A leucine set between an aspartate and a tyrosine marks the helical site considered here, on a gamma-glutamylcyclotransferase family protein from Gemmiger. Its partner is a helical minibinder of 64 residues. All structures and binding effects described below are predicted by computation, and none has been measured in a laboratory.

Target sequence: MMTTNLYLAYGSNLNLSQMHYRCPTAKVVGYTYLPDRKLVFRGSSMGSYLTLDEAPGAYPGVPCGVFEITERDLMFLDLYEGYPRFYRRGTVPVDHIWDVRTRQELSLPCGKMAMVYLMRSGHDLGQPAESYWQTCKQGYTDFGFDPQFLERARLDSQPQ

Starting binder: MSHELMDELRDFLMNSDGLSIEEKKKHIKDIAKKYEIEYGIDKESIEYILSKVYKYVENPKEYE

This is the structural model for those sequences.
Amino acid sequence: MMTTNLYLAYGSNLNLSQMHYRCPTAKVVGYTYLPDRKLVFRGSSMGSYLTLDEAPGAYPGVPCGVFEITERDLMFLDLYEGYPRFYRRGTVPVDHIWDVRTRQELSLPCGKMAMVYLMRSGHDLGQPAESYWQTCKQGYTDFGFDPQFLERARLDSQPQ
Amino acid sequence: MSHELMDELRDFLMNSDGLSIEEKKKHIKDIAKKYEIEYGIDKESIEYILSKVYKYVENPKEYE
Repeated sequence: MMTTNLYLAYGSNLNLSQMHYRCPTAKVVGYTYLPDRKLVFRGSSMGSYLTLDEAPGAYPGVPCGVFEITERDLMFLDLYEGYPRFYRRGTVPVDHIWDVRTRQELSLPCGKMAMVYLMRSGHDLGQPAESYWQTCKQGYTDFGFDPQFLERARLDSQPQ
Repeated sequence: MSHELMDELRDFLMNSDGLSIEEKKKHIKDIAKKYEIEYGIDKESIEYILSKVYKYVENPKEYE
């Protein structure tokens, strides 16, 4: 029986203060990029939240924080994400992880897999509430990510 | 929106050592009911959240 304990965050859980509050036993492993996807904001008139759309060929892809989580952390994450009705869980391979502080690549065994939350279909593009936006921006700062990834997601998420 | 409910549930669960399972369930139900009434969260969503949190309270070792 194999259980993955790696979780990829690409939204507000990049905010380390928020993540440590929600998931007290979670540990930062590093960061990675998830290719062939792009960040967008989707949701409802109540506000939009980050998700990943398919974007074949996108490189390096979406910057993600990599966390090692416990089953208790997962229970809290599921609640905050509204799993399974709002977000579903996916599993993706992780080929490279870099250390947040040193920016050096970590040694990985072959075949590492991580869990990621993916918004269910049927939600329109839309703009985030200001508080959510600021939380995500701080998360980008916490991981040292290029804020242009996040700004691009906002520009790409105009209501139609 | 629902994040306030989750914050309050999380805070309670992390600070409820010493309460019996039944005491924890009652408090969790009271928190969820408050948010149903005050924030208008639909009953089906409330029941889902209670179900998940009750499973944790009943068997916390399964989540270690």

That leucine is the target's L79. It shares a helix with R72, M75, F76, D78 and Y80, while Y21 and R22 lie on another helix and Y83, P84 and R85 on a loop. The binder meets this surface with its first and third helices and its C-terminal tail. Each design mutates the parent sequence, meaning the best binder so far, and is compared with it.

The first design makes the mutation K52I. In the binder's third helix, K52 forms a salt bridge with target D78 and lies against L79, but is also close to the like charge of target R89. The calculation strongly favors the change, which enters the parent sequence. I52 rests on target M75 and L79. A branched hydrocarbon suits these nonpolar neighbors, and better packing together with relief from repulsion probably outweighs the lost salt bridge.

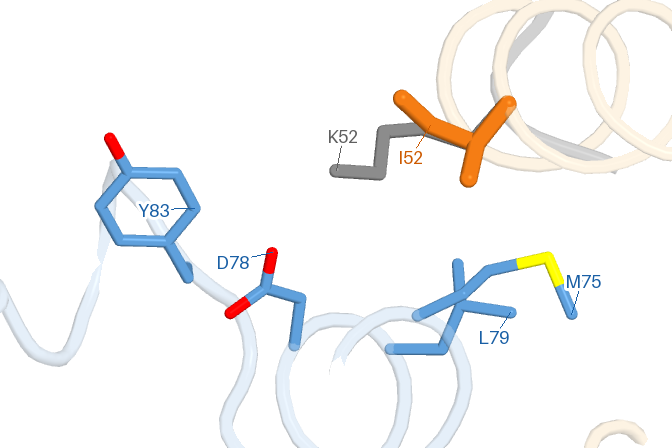
K52I beside target M75, D78, L79 and Y83, with the old side chain in gray, the new one in orange and target residues in blue. Only one of the repeated predictions is pictured each time, with dashes for its possible hydrogen bonds; the text counts only contacts that most of the models share.

H3V+M6S alters the first helix, where H3 hydrogen bonds to target R22 and leans on Y80, and M6 covers target L79 and Y80. The pair is expected to hurt and is set aside. V3 only grazes its neighbors, while S6 keeps both contacts and adds a hydrogen bond to the L79 backbone. Binder D7 loses a backbone hydrogen bond with target Y80. Serine may cover this greasy patch poorly, though either mutation could be responsible.

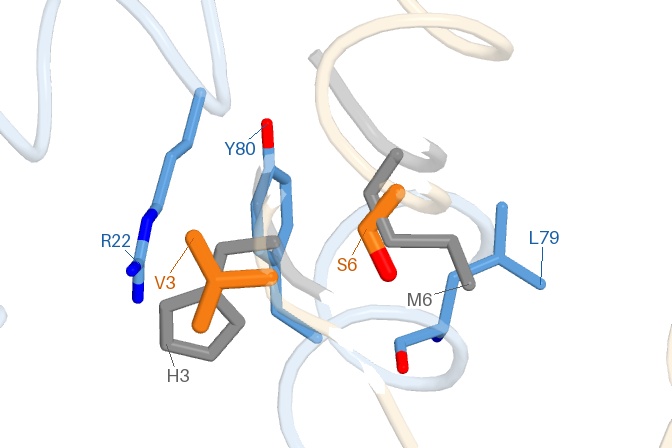
H3V+M6S with target R22, L79 and Y80.

M6V+M14L replaces the methionine lying on target L79 and Y80 and another, further along the helix, lying on target R72 and F76. This design is favored by the calculation and becomes the parent sequence. V6 and L14 keep the same partners, although binder D7 gives up backbone hydrogen bonds with target Y21 and Y80. Branched side chains have less flexibility to lose on binding than methionine, which may explain the gain, but their separate shares are unknown.

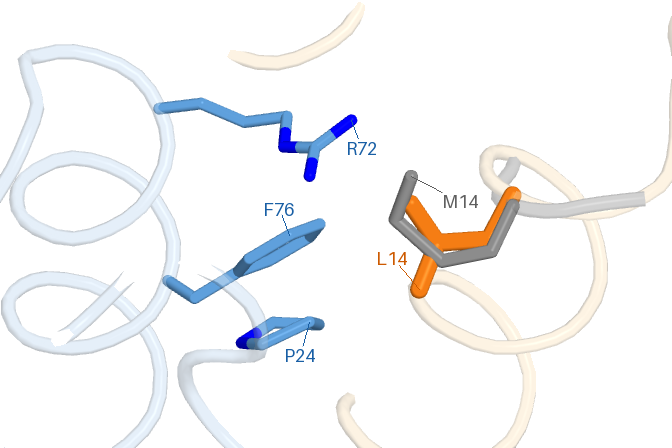
M14L with target P24, R72 and F76.

In H3E, the outgoing histidine hydrogen bonds to target R22 and the Y80 backbone and rests against Y80. The calculation is indifferent, so H3 stays. E3 retains the packing and forms a salt bridge with R22. The ion pair may simply repay the hydrogen bonds it replaces.

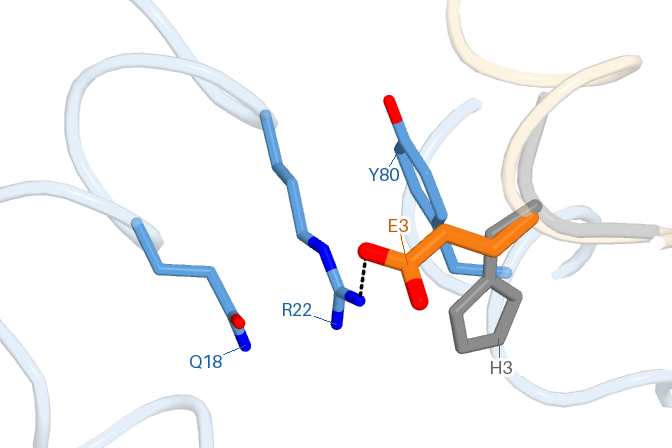
H3E near target Q18, R22 and Y80.

D11M exchanges a first-helix aspartate that hydrogen bonds to target Y21. It is expected to hurt badly and is not kept. M11 hardly reaches the tyrosine, and binder L14 loses contact with target R72. A carboxylate is a good acceptor for a tyrosine hydroxyl, and methionine apparently offers nothing comparable here.

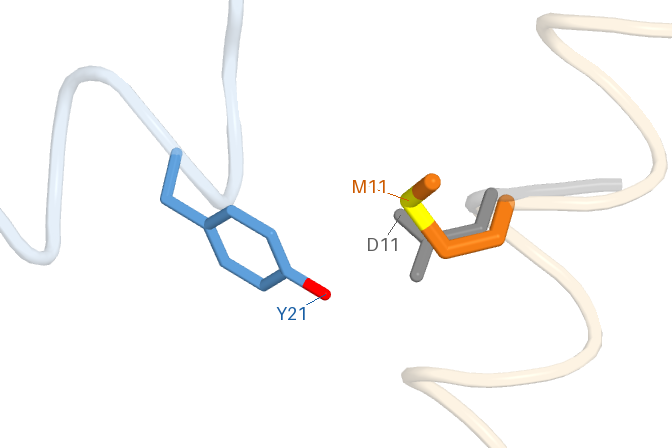
D11M beside target Y21.

E44D shortens a third-helix glutamate that lies along target R85 and forms a salt bridge with it. The calculation finds little difference, and E44 remains. D44 scarcely touches the arginine, suggesting that this salt bridge contributes little, as is common for ion pairs open to water.

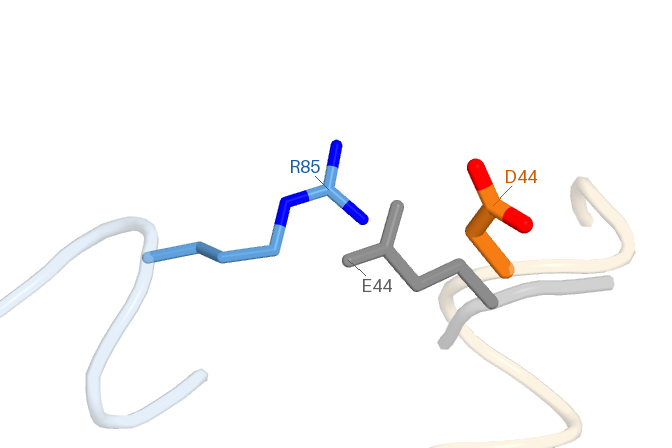
E44D beside target R85.

D42Y+Y63N changes two loop residues. D42 has no steady contact, whereas Y63 in the tail lies against target E71 and R72 and makes a backbone-to-backbone hydrogen bond with R72. The design is strongly disfavored and is dropped. Neither new residue holds on to the target, and binder E44 and I49 lose their packing on target R85 and L79. The missing tail contacts are the likelier cause, although D42Y could also disturb the fold.

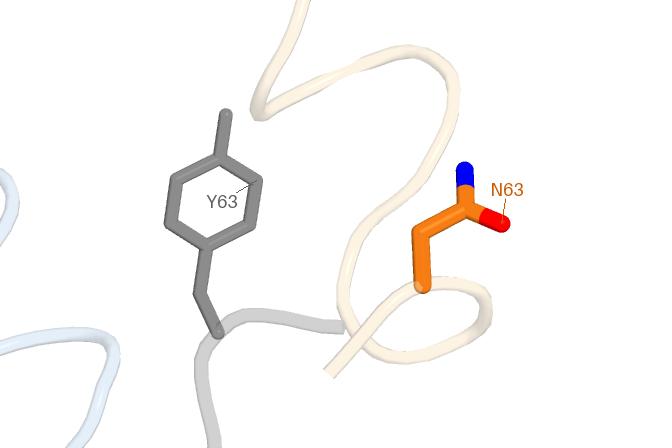
Y63N, with the old binder laid onto the new pose and no target residue close enough to draw.

The next design is M1W+R10V+Y63T. M1 brushes target L79, Y80 and G82. R10, in the first helix, hydrogen bonds to the backbone of target Y21 and lies across Y21, R22 and F76, and Y63 holds target E71 and R72. The calculation strongly disfavors the combination, and the parent sequence stands. No reliable bound arrangement emerges, so new contacts cannot be assigned. Shortening two well-connected side chains at once plausibly removes too much of the interface.

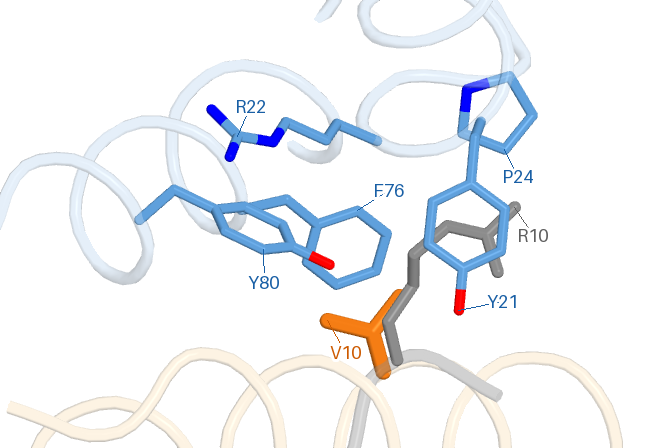
R10V with target Y21, R22, P24, F76 and Y80.

H3N+E44K+Y63S replaces the histidine at target R22 and Y80, the glutamate paired with target R85, and the tyrosine at target E71 and R72. Together they are expected to hurt severely, and none is retained. N3 keeps only the packing on Y80, K44 and S63 make glancing contacts, and binder D11 loses its bond to target Y21. A lysine near R85 may be unwelcome, but the recurring pattern is that every design lacking Y63 has fared poorly, always in company with other mutations.

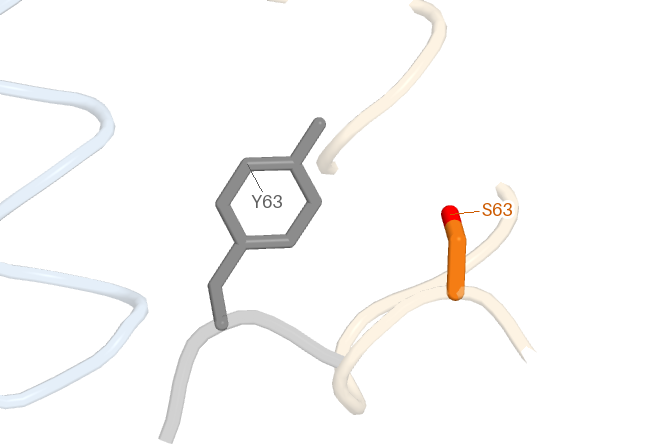
Y63S, with the old binder laid onto the new pose and no target residue near enough to show.

S2Y+I41V+Y48D changes two residues without steady contacts, along with Y48 in the third helix, which packs against target Y83 and P84 and hydrogen bonds to the Y83 backbone. The set is expected to help, and all three mutations join the parent sequence. Y2 hydrogen bonds to the backbone of target L79, V41 remains out of contact, and D48 forms a salt bridge with target R85. Binder V53 also settles on L79, while H3 lets go of target R22. The new contacts may account for the gain, but no one mutation can be credited.

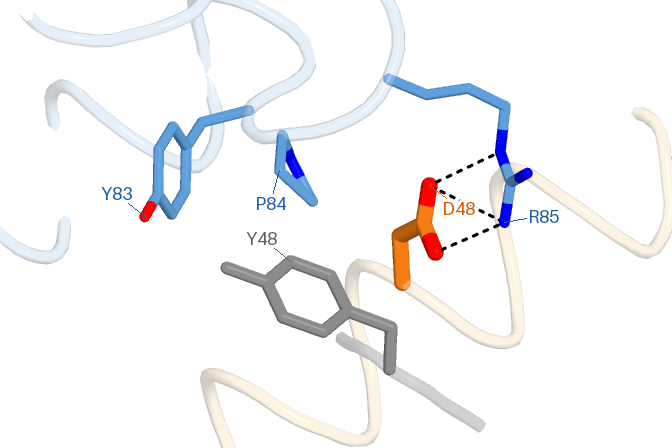
Y48D with target Y83, P84 and R85.

Y2L+E44Q removes the tyrosine bonded to the target L79 backbone and neutralizes the glutamate resting on target R85. The calculation has no real preference, leaving the parent sequence unchanged. L2 makes no steady contact, Q44 still rests on R85, and binder H3 regains its bond to target R22. The Y2 hydrogen bond therefore seems dispensable, or at least easily compensated.

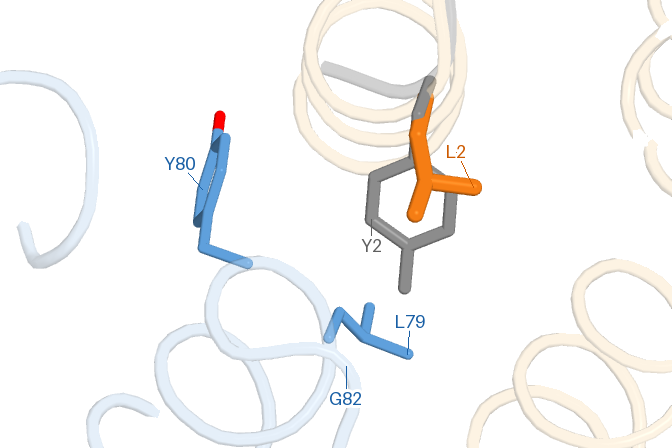
Y2L near target L79, Y80 and G82.

D7N concerns a first-helix aspartate that touches target Y21 and Y80 and hydrogen bonds to Y80. It is expected neither to help nor to hurt, and D7 is kept. N7 makes the same contacts. An amide of similar size can also bond to tyrosine, so the charge appears unnecessary.

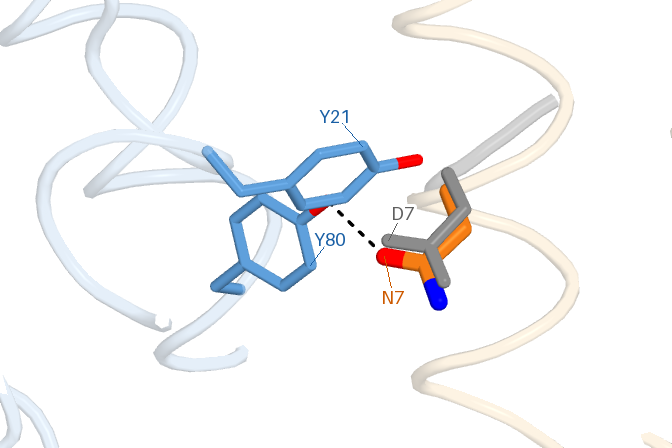
D7N with target Y21 and Y80.

With I49L, a third-helix residue that sits against target L79 is exchanged for its isomer. The predicted effect is negligible, and I49 stays. L49 sits against the same leucine, suggesting that either branching pattern fits.

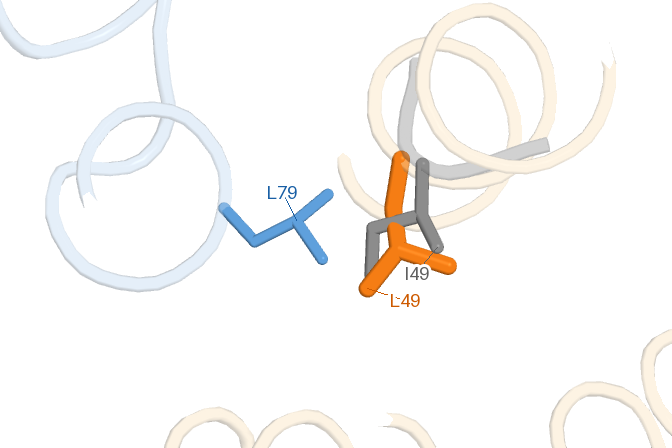
I49L beside target L79.

In L13I+L14Q+E64H, L13 only skims target M75 and F76, L14 lies on target R72 and F76, and the terminal E64 has no steady partner. This design is heavily disfavored by the calculation and goes no further. I13 gains packing on F76, but Q14 makes only faint contacts, as does H64. Binder Y56 adds a hydrogen bond to R72. The likeliest cost is trading leucine for a polar amide beside the phenylalanine ring, though that mutation is not examined alone.

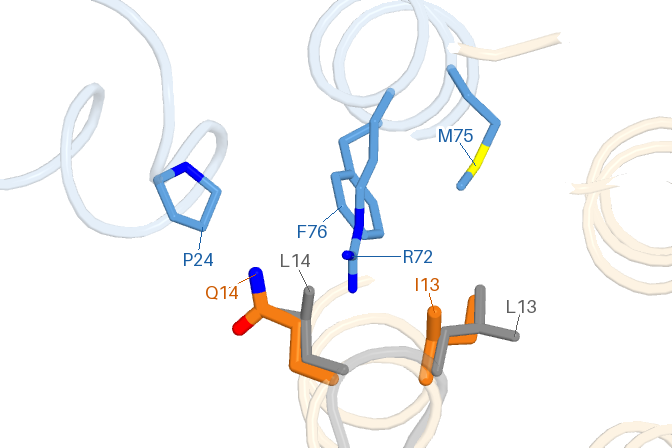
L13I+L14Q with target P24, R72, M75 and F76.

V6L+R10Y+D11T runs along the first helix. V6 covers target L79 and Y80, and D11 bonds to target Y21. R10 now hydrogen bonds to the backbone of target Y21 and R22 while touching both residues, F76 and Y80. A large penalty is expected, and the parent sequence is retained. L6 keeps its partners, Y10 holds only Y21 and F76, and T11 has no steady contact. Binder Y2 and H3 also lose their hydrogen bonds to the target backbone. Losing the D11 bond fits the result for D11M, and a rigid ring at position 10 may add to the damage.

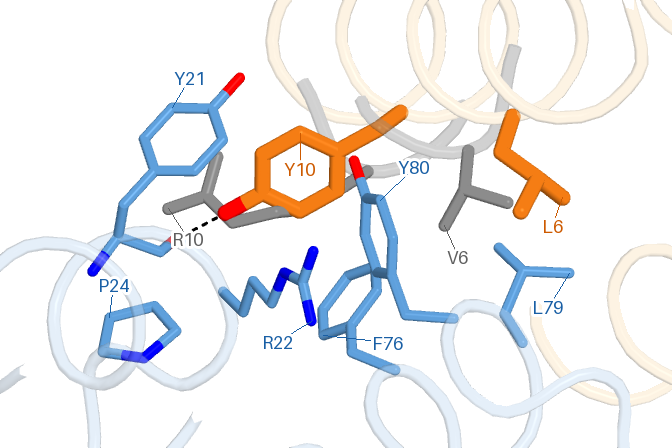
V6L+R10Y with target Y21, R22, P24, F76, L79 and Y80.

E44Y+I49W+Y56F falls on the third helix, where E44 touches target R85, I49 touches target L79, and Y56 lies on target R72 and M75. The calculation strongly disfavors it, so it is discarded. Y44 and W49 keep their partners, while F56 retains only M75. The contacts explain little of so large a drop. Tryptophan may crowd position 49, or the hydroxyl at position 56 may matter near R72.

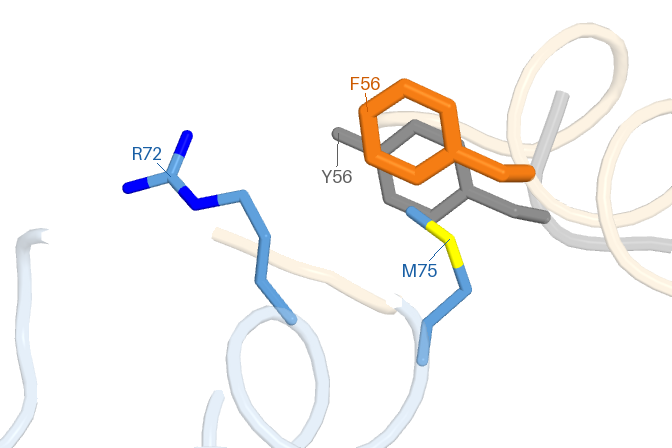
Y56F with target R72 and M75.

H3Y+E44W puts larger rings in place of H3, which touches target Y80 and bonds to its backbone, and E44, which rests on target R85. The calculation rates this level with the parent sequence, which remains in place. Y3 and W44 preserve the packing, though the hydrogen bond goes. Both positions seem to have room to spare.

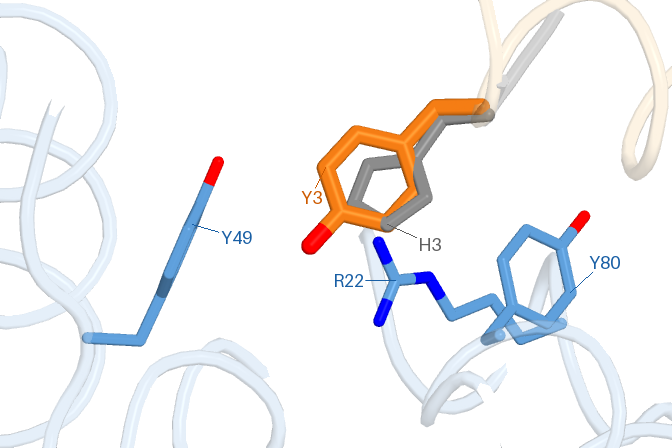
H3Y near target R22, Y49 and Y80.

R10K+E44S changes the arginine spanning target Y21, R22, F76 and Y80, together with the glutamate on target R85. No appreciable help or harm is expected, and neither mutation is adopted. K10 keeps the packing and the bond to the Y21 backbone, losing the bond to R22, while S44 still touches R85. Lysine probably serves because it also carries a hydrogen bond donor on a long, flexible stem.

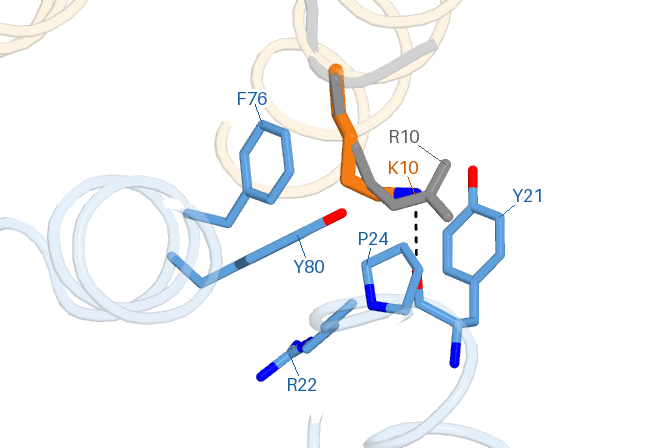
R10K with target Y21, R22, P24, F76 and Y80.

The best design overall carries S2Y+M6V+M14L+I41V+Y48D+K52I. The calculation strongly favors it over the starting binder and models its interface with confidence.

Final binder: MYHELVDELRDFLLNSDGLSIEEKKKHIKDIAKKYEIEYGVDKESIEDILSIVYKYVENPKEYE

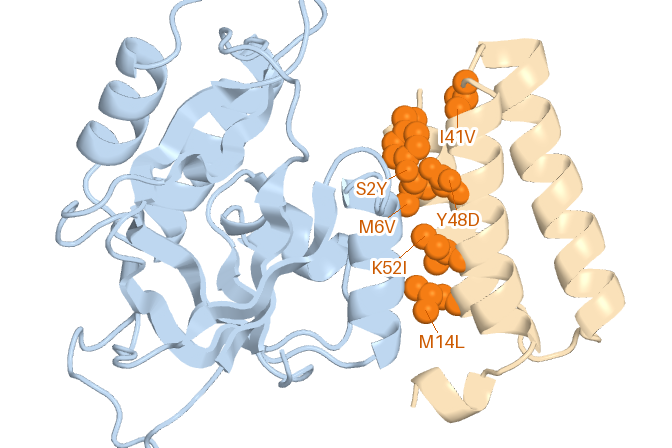
The whole final complex, with the target in pale blue, the binder in pale orange and the side chains that differ from the start as orange spheres.

For this target, the predictions favor a nonpolar center with well-placed polar groups around it. Target M75, F76, L79 and Y80 are best met by branched aliphatic side chains: valine at binder position 6, leucine at 14, isoleucine or leucine at 49 and isoleucine at 52, supported by V53. Target Y21 calls for aspartate at binder position 11, and its backbone for a long donor, arginine or lysine, at 10. Aspartate or asparagine at 7 serves target Y80. The favored designs keep Y56 and Y63 against the target's E71, R72 and M75 region, and the best pairs D48 with target R85. Binder positions 2, 3 and 44 appear tolerant.

The clearest things to avoid are lysine at 52 and methionine at 11. On the weaker evidence of combined mutations, the predictions also discourage polar residues at 6 and 14, valine or tyrosine at 10, small replacements for Y63, and tryptophan at 49 together with phenylalanine at 56.